Mutating a nanobody against an IraD/Gp25-like domain-containing protein

The nanobody covered a largely helical, polar surface on its target, an IraD/Gp25-like domain-containing protein, and reached onto an adjoining loop and the edge of a strand. All structures and binding outcomes described here were predicted by computation, not measured.

Target sequence: MALKLNLNTRDLEFDNSMHLKIANKTEDVQQRLILKTELMKGEWFLDKNEGIPWKEIFSETGEDQIRMAKTAIRDMLNNDKGVIEIKELNIYQDLTKNSLNINFKVIATDENEYTIEVSKRG

Starting nanobody sequence: QVQLVESGGALVQPGGSLRLSCAASGFTVSDNNMSWYRQAPGKEREWVAGMGYEGGRKSYEDSVKGRFTISRDDARNTVYLQMNSLKPEDTAVYYCNVSGRPDYWGQGTQVTVSS

Backbone model:
């Protein structure tokens, strides 16, 4: 059971009675994957530390940057126990904002499909 | 010092099988995400298969699903790629990699599928 987050502010949500909201199954999967995609690894170690090496990814350019980002997303999804299949993974650069636009679809353990969209700024 | 050494590449006929090996040193394979890539002449290096740490889930590029299997042997600190039903389009130099890092490539192993 997980508390519900506002995905724009990353704050906990409250209901009208000022009680903490609980994420439902769908919201739990989506917010978990968004948060994992945004999580920056403090230092890139050859171990099982969580987080995506965003500093290293943004120090690359062109096709190397895209390849590195795609690999990092695939790695995160392959280690998420709630994901059983990666359906799609698309990443493109927005050079005007120095950001990567990340779009992926997965099948979760509940057999439902989830679409995740994240814009990660450098 | 990190080192990756691929082996097992050969010339095989279409429909054949090969098992590639990637011996790793300088890090623990089971603590890392491992991937296989391949590069045909004149093409960009492309991802083929990957697996998460500690026997995590495996994923495959669409054209190899059902034919290729990634695996590892933690006692030997080695990653494998079992390739079955090989086709001419599988001809490439195959590389293993840790987390897609540009600084940690081995020299690769040549797989050629031709009659």
């Amino acid at each position: 059971m997980a508390l519900k987050l506002n995905l724009n502010t990353r704050d906990l949500e409250f209901d009208n009675s000022m009680h903490l909201k609980i994420a439902n199954k769908t919201e739990d999967v989506q917010q978990r994957l968004i948060l994992k995609t945004e999580l920056m690894k403090g230092e890139w170690f050859l171990d099982k530390n969580e987080g995506i090496p965003w500093k290293e990814i943004f120090s690359e350019t062109g096709e190397d940057q895209i390849r590195m980002a795609k690999t990092a997303i695939r790695d995160m999804l392959n280690n998420d126990k709630g994901v059983i299949e990666i359906k799609e993974l698309n990443i493109y650069q927005d050079l005007t904002k120095n950001s990567l636009n990340i779009n992926f679809k997965v099948i979760a353990t509940d057999e439902n499909e989830y679409t995740i969209e994240v814009s990660k700024r450098g | 010092q990190v080192q990756l050494v691929e082996s097992g590449g050969a010339l095989v006929q279409p429909g054949g099988s090969l098992r590639l090996s990637c011996a790793a040193s300088g890090f623990t394979v089971s603590d890392n995400n491992m991937s296989w890539y391949r590069q045909a002449p004149g093409k960009e290096r492309e991802w083929v298969a990957g697996m998460g740490y500690e026997g995590g889930r495996k994923s495959y590029e669409d054209s190899v699903k059902g034919r290729f299997t990634i695996s590892r042997d933690d006692a030997r600190n080695t990653v494998y790629l079992q390739m079955n039903s090989l086709k001419p389009e599988d001809t490439a130099v195959y590389y293993c990699n840790v987390s897609g890092r540009p600084d940690y490539w081995g020299q690769g192993t040549q797989v050629t599928v031709s009659s």

Residues are numbered sequentially along each chain, not by an antibody scheme. At the start, the binder's framework residues Tyr37, Glu44 and Trp47 met a helical stretch bearing target Arg67, Thr71 and Arg74. Among the binder's three binding loops, CDR1 touched target Asp75 and Asn79, CDR2 gathered around target Asn78 and Asn79, and CDR3 rested on target Met68.

Each variant was made from, and compared with, the best binder so far, called the reference. The starting nanobody was the first reference.

1. The mutation p.Gly100Thr replaced a CDR3 glycine that grazed target Met68 and Thr71. The predicted consequence was greatly weakened binding, and the reference stood. The variant could not be placed confidently on the target. Threonine branches close to the backbone, so it may have restricted the loop or demanded space that was unavailable.

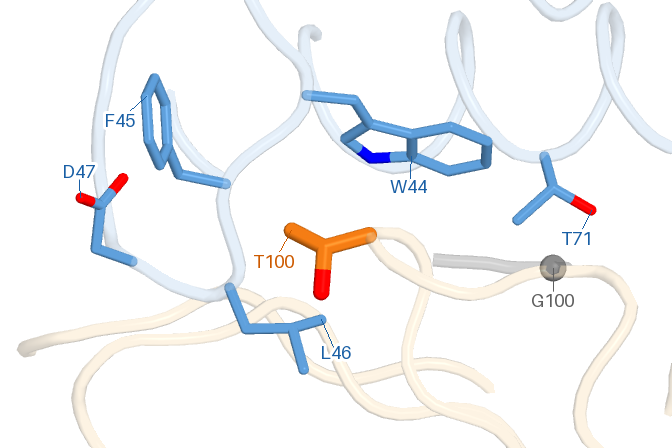
The p.Gly100Thr variant is laid onto the earlier pose near target Trp44, Phe45, Leu46, Asp47 and Thr71, with the old side chain gray, the new one orange and target residues blue. Here and below, any dashes link polar atoms that lie close in one sampled model; a bond that most other predictions lack is treated as absent in the text.

2. This variant combined p.Gly50Glu in CDR2 with p.Arg101Tyr in CDR3. Binder Gly50 lightly touched target Asn78, while binder Arg101 had no consistent partner. When the pair was introduced into the reference, predicted binding fell sharply, and neither was kept. No reliable pose emerged. A glutamate might have been hard to accommodate so close to the target helix, but its effect could not be separated from the tyrosine's.

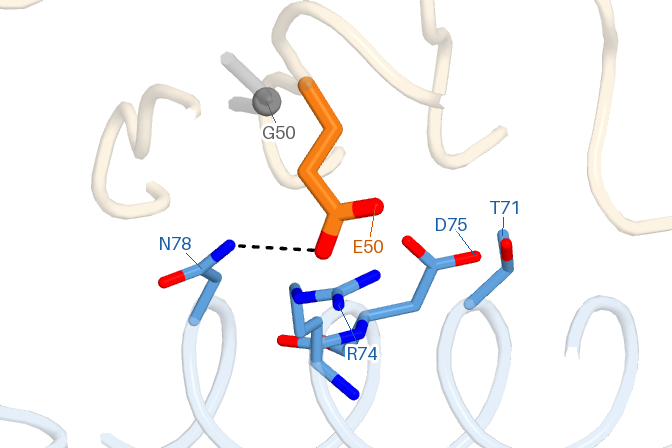
The p.Gly50Glu mutation is shown with target Thr71, Arg74, Asp75 and Asn78.

3. In CDR1, p.Ser35His enlarged a residue that only just reached target Thr71 and Asp75. Swapping it in gave a stronger predicted binder, which became the reference. Binder His35 packed against target Thr71 and hydrogen-bonded to target Asp75, suggesting that its polar ring spanned a gap that serine had left open. The pose also shifted: binder Pro102 left target Met68, and binder Arg101 settled against target Glu56, close to the like charge of target Lys41.

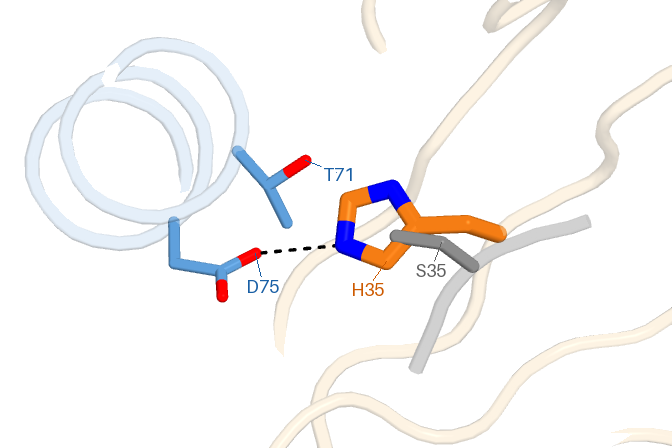
The p.Ser35His mutation is shown with target Thr71 and Asp75.

4. The mutation p.Gly56Glu altered a CDR2 glycine that skimmed target Asn78 and Asn79. This variant was predicted to engage the target less strongly than the reference did, and was set aside. The glutamate found no lasting partner, and the backbone hydrogen bond between binder Arg57 and target Asn78 disappeared. Glycine permits backbone angles that other residues resist, so replacing it probably disturbed its neighbor without offering anything in return.

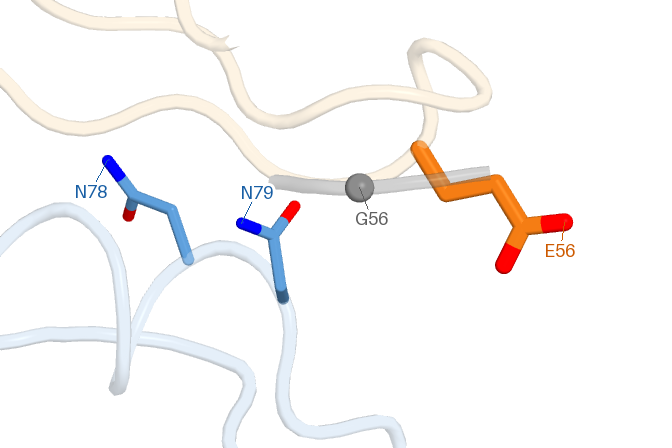
The p.Gly56Glu mutation appears beside target Asn78 and Asn79.

5. The CDR2 mutations p.Met51Leu and p.Tyr53Phe came together. Binder Met51 brushed target Asn78, while binder Tyr53 lay against target Asn79 and hydrogen-bonded to it through the backbone. The modelled consequence was weaker binding, leaving the reference unchanged. Both new residues kept the contacts of the old ones, so the contacts did not explain the decline.

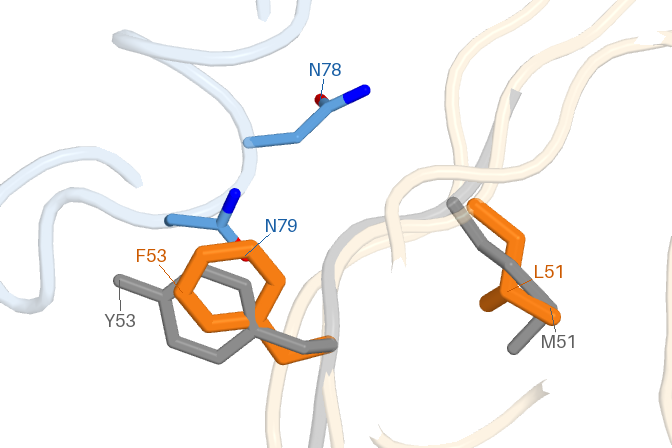
The mutations p.Tyr53Phe and p.Met51Leu appear with target Asn78 and Asn79.

6. Next, p.Asn33Tyr in CDR1 was paired with p.Lys58Gln in CDR2. Binder Asn33 sat against target Asp75 and hydrogen-bonded to target Asn79, whereas binder Lys58 scarcely met target Asn78. With both introduced, computed binding was much weaker, and the reference was retained. The variant had no dependable placement. A bulky ring may have fitted poorly where a small amide had bonded, although the glutamine could also have contributed.

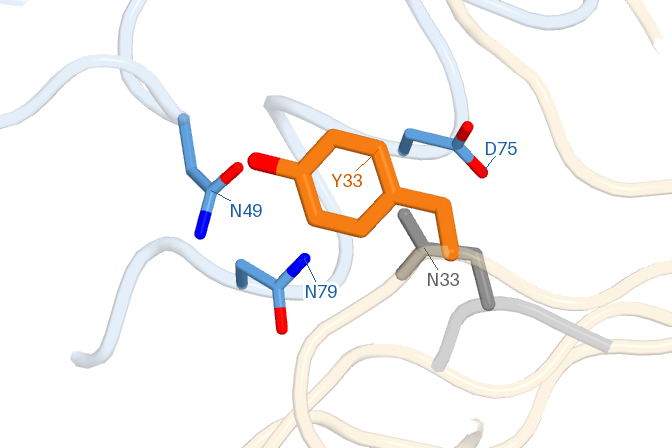
The p.Asn33Tyr mutation is drawn with target Asn49, Asp75 and Asn79.

7. The mutations p.His35Thr and p.Ser59Gly shortened two side chains. Binder His35 contacted target Thr71 and hydrogen-bonded to target Asp75, and binder Ser59 in CDR2 hydrogen-bonded to target Asn78. Swapping them in left a far weaker predicted binder, which was dropped. Its pose was uncertain. Threonine probably lacked histidine's reach and glycine had no hydroxyl to offer, but the share due to each was unknown.

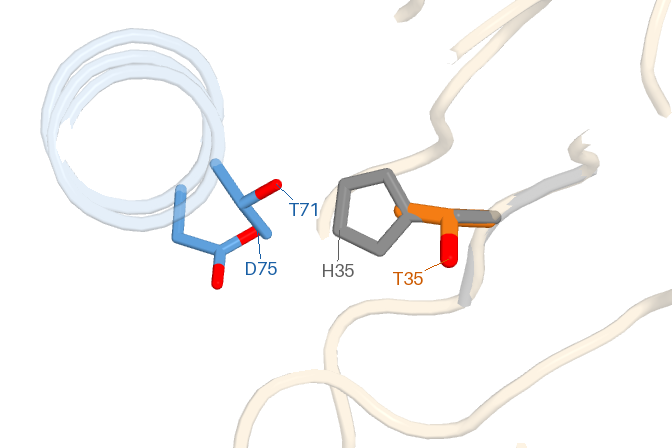
The variant carrying p.His35Thr is laid onto the earlier pose beside target Thr71 and Asp75.

8. This variant carried p.Asn33Phe and p.Arg57Gly. Binder Asn33 contacted target Asp75 and Asn79. Binder Arg57 in CDR2 lay against target Asn78 and Ile84, shared a backbone hydrogen bond with the former, and bonded to the backbone of target Val83. The variant was expected to engage the target far less strongly than the reference did, and went no further. No convincing pose was found. Neither replacement had a side chain capable of hydrogen bonding, which plausibly loosened both loops.

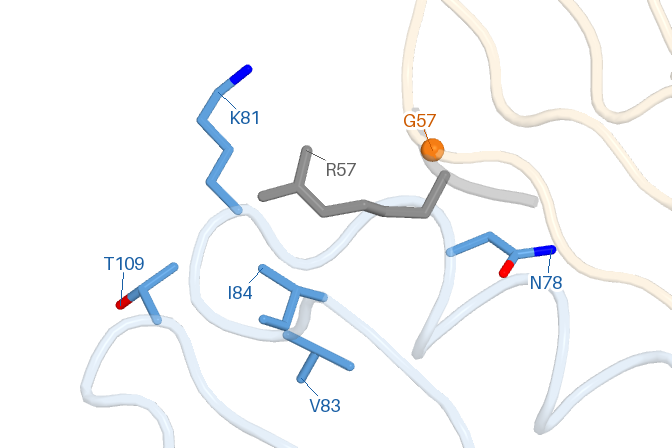
The p.Arg57Gly mutation is shown with target Asn78, Lys81, Val83, Ile84 and Thr109.

9. The pair p.Asn33Tyr and p.Tyr53Asn changed two binder residues that hydrogen-bonded to target Asn79, the first of which also touched target Asp75. The predicted consequence was a large loss of binding, so the reference stayed. The new contacts could not be assigned with confidence. All three variants with an aromatic ring at binder position 33 had fared badly, suggesting a preference for a small polar residue, though each had carried a second mutation.

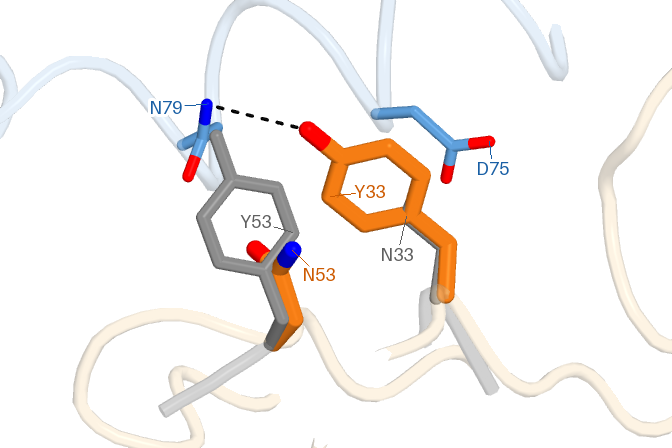
The mutations p.Asn33Tyr and p.Tyr53Asn are drawn with target Asp75 and Asn79.

10. Within CDR2, p.Gly52Ser accompanied p.Arg57Tyr. Binder Gly52 made glancing contact with target Asn78 and Asn79, while binder Arg57 engaged target Asn78, Val83 and Ile84. When these entered the reference, modelled binding weakened greatly, and both were discarded. The pose was unresolved. As in variant 8, losing arginine's long, flexible hydrogen-bond donor was a plausible cause, but neither variant isolated it.

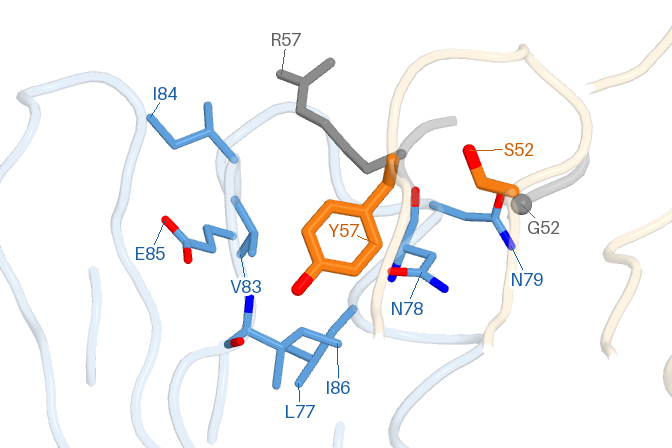
The variant carrying p.Arg57Tyr and p.Gly52Ser is laid onto the earlier pose near target residues including Asn78, Asn79, Val83 and Ile84.

11. The mutations p.Gly50Arg and p.Gly56Thr added side chains to two CDR2 glycines. Both had faintly touched target Asn78, and binder Gly56 also grazed target Asn79. Swapping them in produced a much weaker predicted binder, and the reference held. No trustworthy pose was obtained. Together with variants 2 and 4, this suggested that one or both positions needed glycine's small size or backbone freedom.

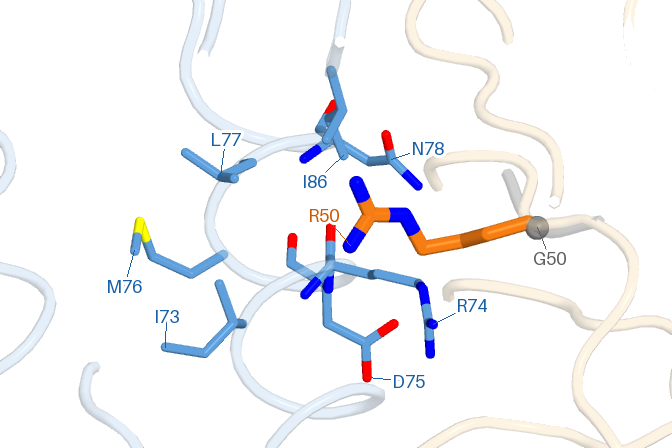
The variant carrying p.Gly50Arg is laid onto the earlier pose near target Ile73 through Asn78 and Ile86.

12. The adjacent mutations p.Gly52Tyr and p.Tyr53Arg came next. Binder Gly52 skimmed target Asn78 and Asn79, and binder Tyr53 met the latter through packing and a backbone hydrogen bond. The variant was predicted to engage the target more strongly than the reference did, and replaced it, carrying binder His35 along. Binder Tyr52 lay across target Asp75 and Asn78 and hydrogen-bonded to the latter, while binder Arg53 rested on target Asn79. Binder Glu54 gained contact with target Asn79 and Lys81, including a backbone hydrogen bond to the former. In exchange, binder Arg57 lost its backbone bond with target Asn78 and its contact with target Ile84, and binder Ser59 lost its bond to target Asn78. The new contacts apparently outweighed these losses, although neither mutation could be credited alone.

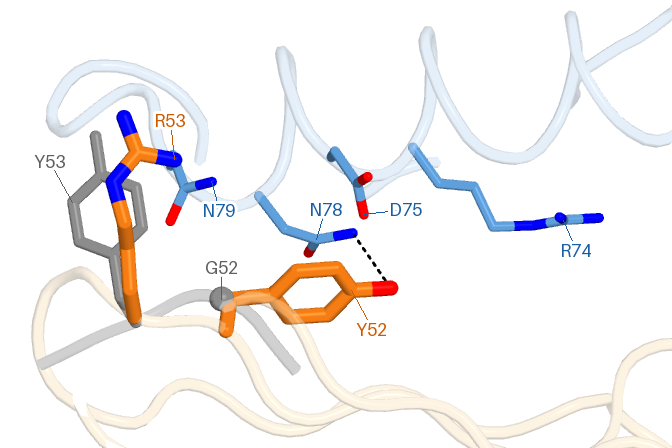
The mutations p.Gly52Tyr and p.Tyr53Arg are shown with target Arg74, Asp75, Asn78 and Asn79.

13. The mutation p.Glu54Arg reversed the charge of a CDR2 residue that touched target Asn79 and Lys81, with a backbone hydrogen bond to the first and a salt bridge to the second. The computed consequence was roughly preserved binding, and the reference was kept. Binder Arg54 made no persistent contact, while binder Arg101 gained a hydrogen bond to the backbone of target Lys41. Either that bond compensated, or the glutamate had contributed little, as is common for salt bridges exposed to water.

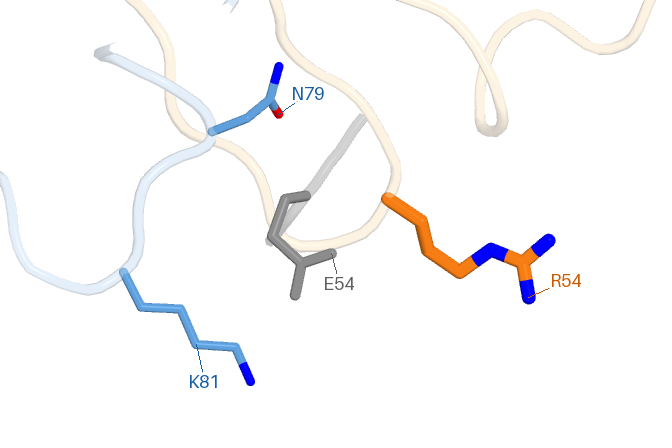
The p.Glu54Arg mutation appears beside target Asn79 and Lys81.

14. With p.Tyr52Ile, a branched aliphatic side chain replaced the ring that covered target Asp75 and hydrogen-bonded to target Asn78. When it was introduced, predicted binding dropped steeply, so tyrosine stayed. Binder Ile52 still packed against target Asp75, Asn78 and Asn79, but could not supply the hydrogen bond. The pose shifted, and binder Asn33 and Glu54 lost their bonds to target Asn79. Packing alone seemed insufficient on this polar patch, where tyrosine's flat ring and hydroxyl probably helped to align its neighbors.

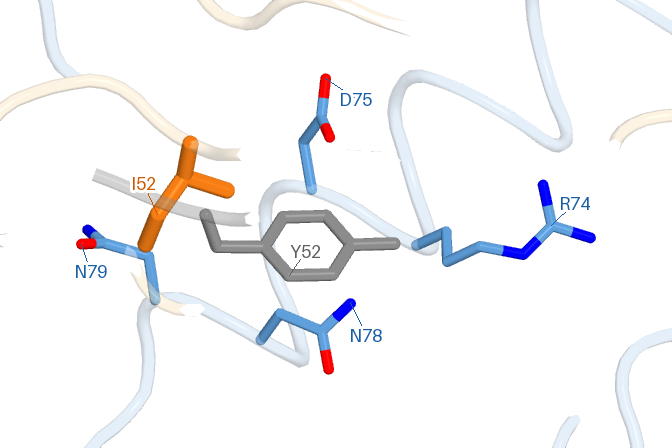
The p.Tyr52Ile mutation is drawn with target Arg74, Asp75, Asn78 and Asn79.

15. The mutation p.His35Arg replaced the CDR1 histidine that leaned on target Thr71 and bonded to target Asp75. Swapping it in left a far weaker predicted binder, and histidine was retained. The variant could not be positioned reliably. Although arginine often pairs well with aspartate, it was probably too long for a space that suited a compact ring.

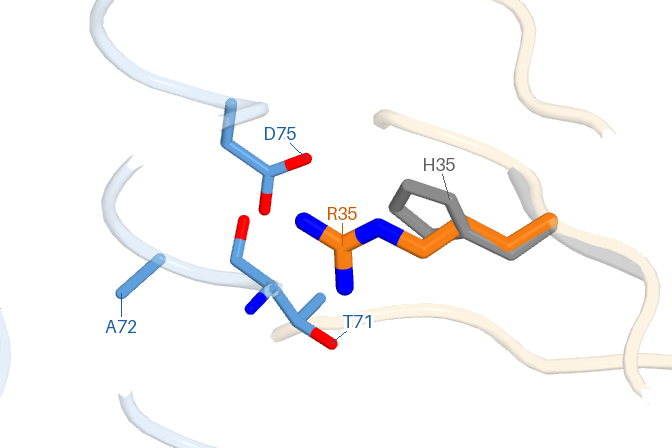
The p.His35Arg variant is laid onto the earlier pose beside target Thr71, Ala72 and Asp75.

16. In CDR3, p.Arg101Gly removed a side chain that lay against target Glu56 and formed a salt bridge with it. This variant was predicted to engage the target more strongly than the reference did, and took its place. Binder Gly101 only brushed target Lys41, Pro53, Glu56 and Met68. However, binder Pro102 now packed against target Glu56, and the backbones of binder Gly100 and Arg53 gained hydrogen bonds to target Lys41 and Asn79, respectively. A smaller, more flexible residue may have let the loop settle in a way that was worth more than the salt bridge.

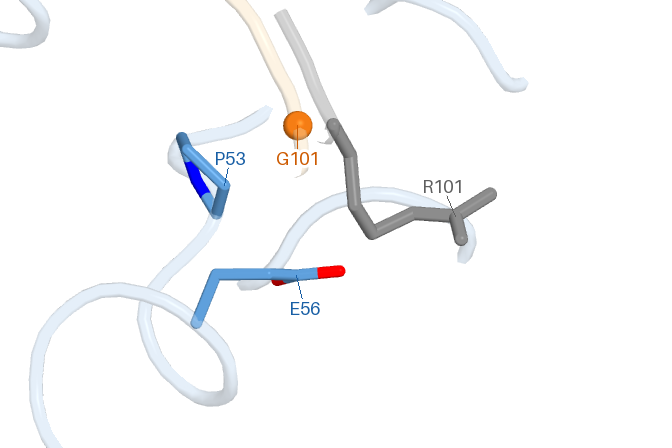
The p.Arg101Gly mutation is shown with target Pro53 and Glu56.

Variant 16 was the best design overall, carrying p.Ser35His, p.Gly52Tyr, p.Tyr53Arg and p.Arg101Gly. Its predicted binding was far better than that of the starting nanobody, although confidence in its modelled interface was only moderate.

Final nanobody sequence: QVQLVESGGALVQPGGSLRLSCAASGFTVSDNNMHWYRQAPGKEREWVAGMYREGGRKSYEDSVKGRFTISRDDARNTVYLQMNSLKPEDTAVYYCNVSGGPDYWGQGTQVTVSS

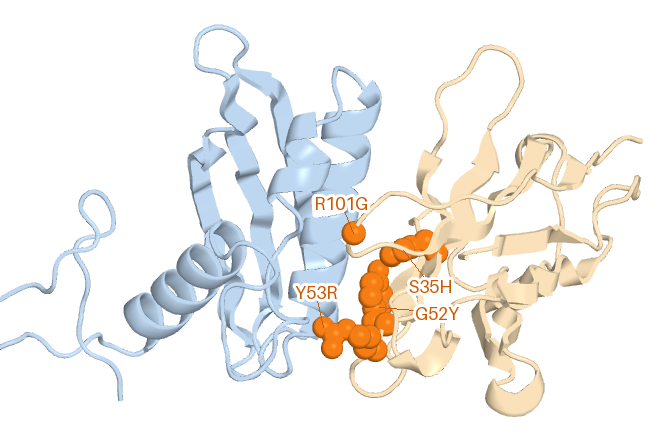
The whole final complex is shown with the target pale blue, the binder pale orange and the side chains that differ from the start as orange spheres.

The predictions favored a binder that met the target's polar helix with well-sized hydrogen-bonding side chains. In the final model, binder Asn33, His35 and Ser99 all bonded to target Asp75. Binder Tyr52 packed and bonded at target Asn78, binder Asn33 and the backbone of binder Arg53 held target Asn79, and binder Arg57 reached the backbone of target Asn78, Asp80 and Val83. The preferred pattern thus appeared to be a small amide at binder position 33, a compact polar ring at 35, a hydroxyl-bearing aromatic at 52 and a long donor at 57. Single mutations supported this at 35 and 52, whereas the evidence at 33 and 57 came only from pairs.

Around that core, the binder's aromatic Tyr37, Trp47 and Trp105 covered target Arg67, Thr71 and Arg74, and binder Asp103 formed a salt bridge with target Arg67. Binder Glu44 ended near the like charge of target Glu63. None of those positions was varied, so their preferences remained untested.

The predictions also favored glycine at binder positions 56, 100 and 101, and possibly at 50. They argued against arginine at 35, isoleucine at 52 and, less certainly, aromatic rings at 33 or the loss of arginine at 57. On this surface, they appeared to reward fit, hydrogen bonding and loop freedom more than charge pairing alone.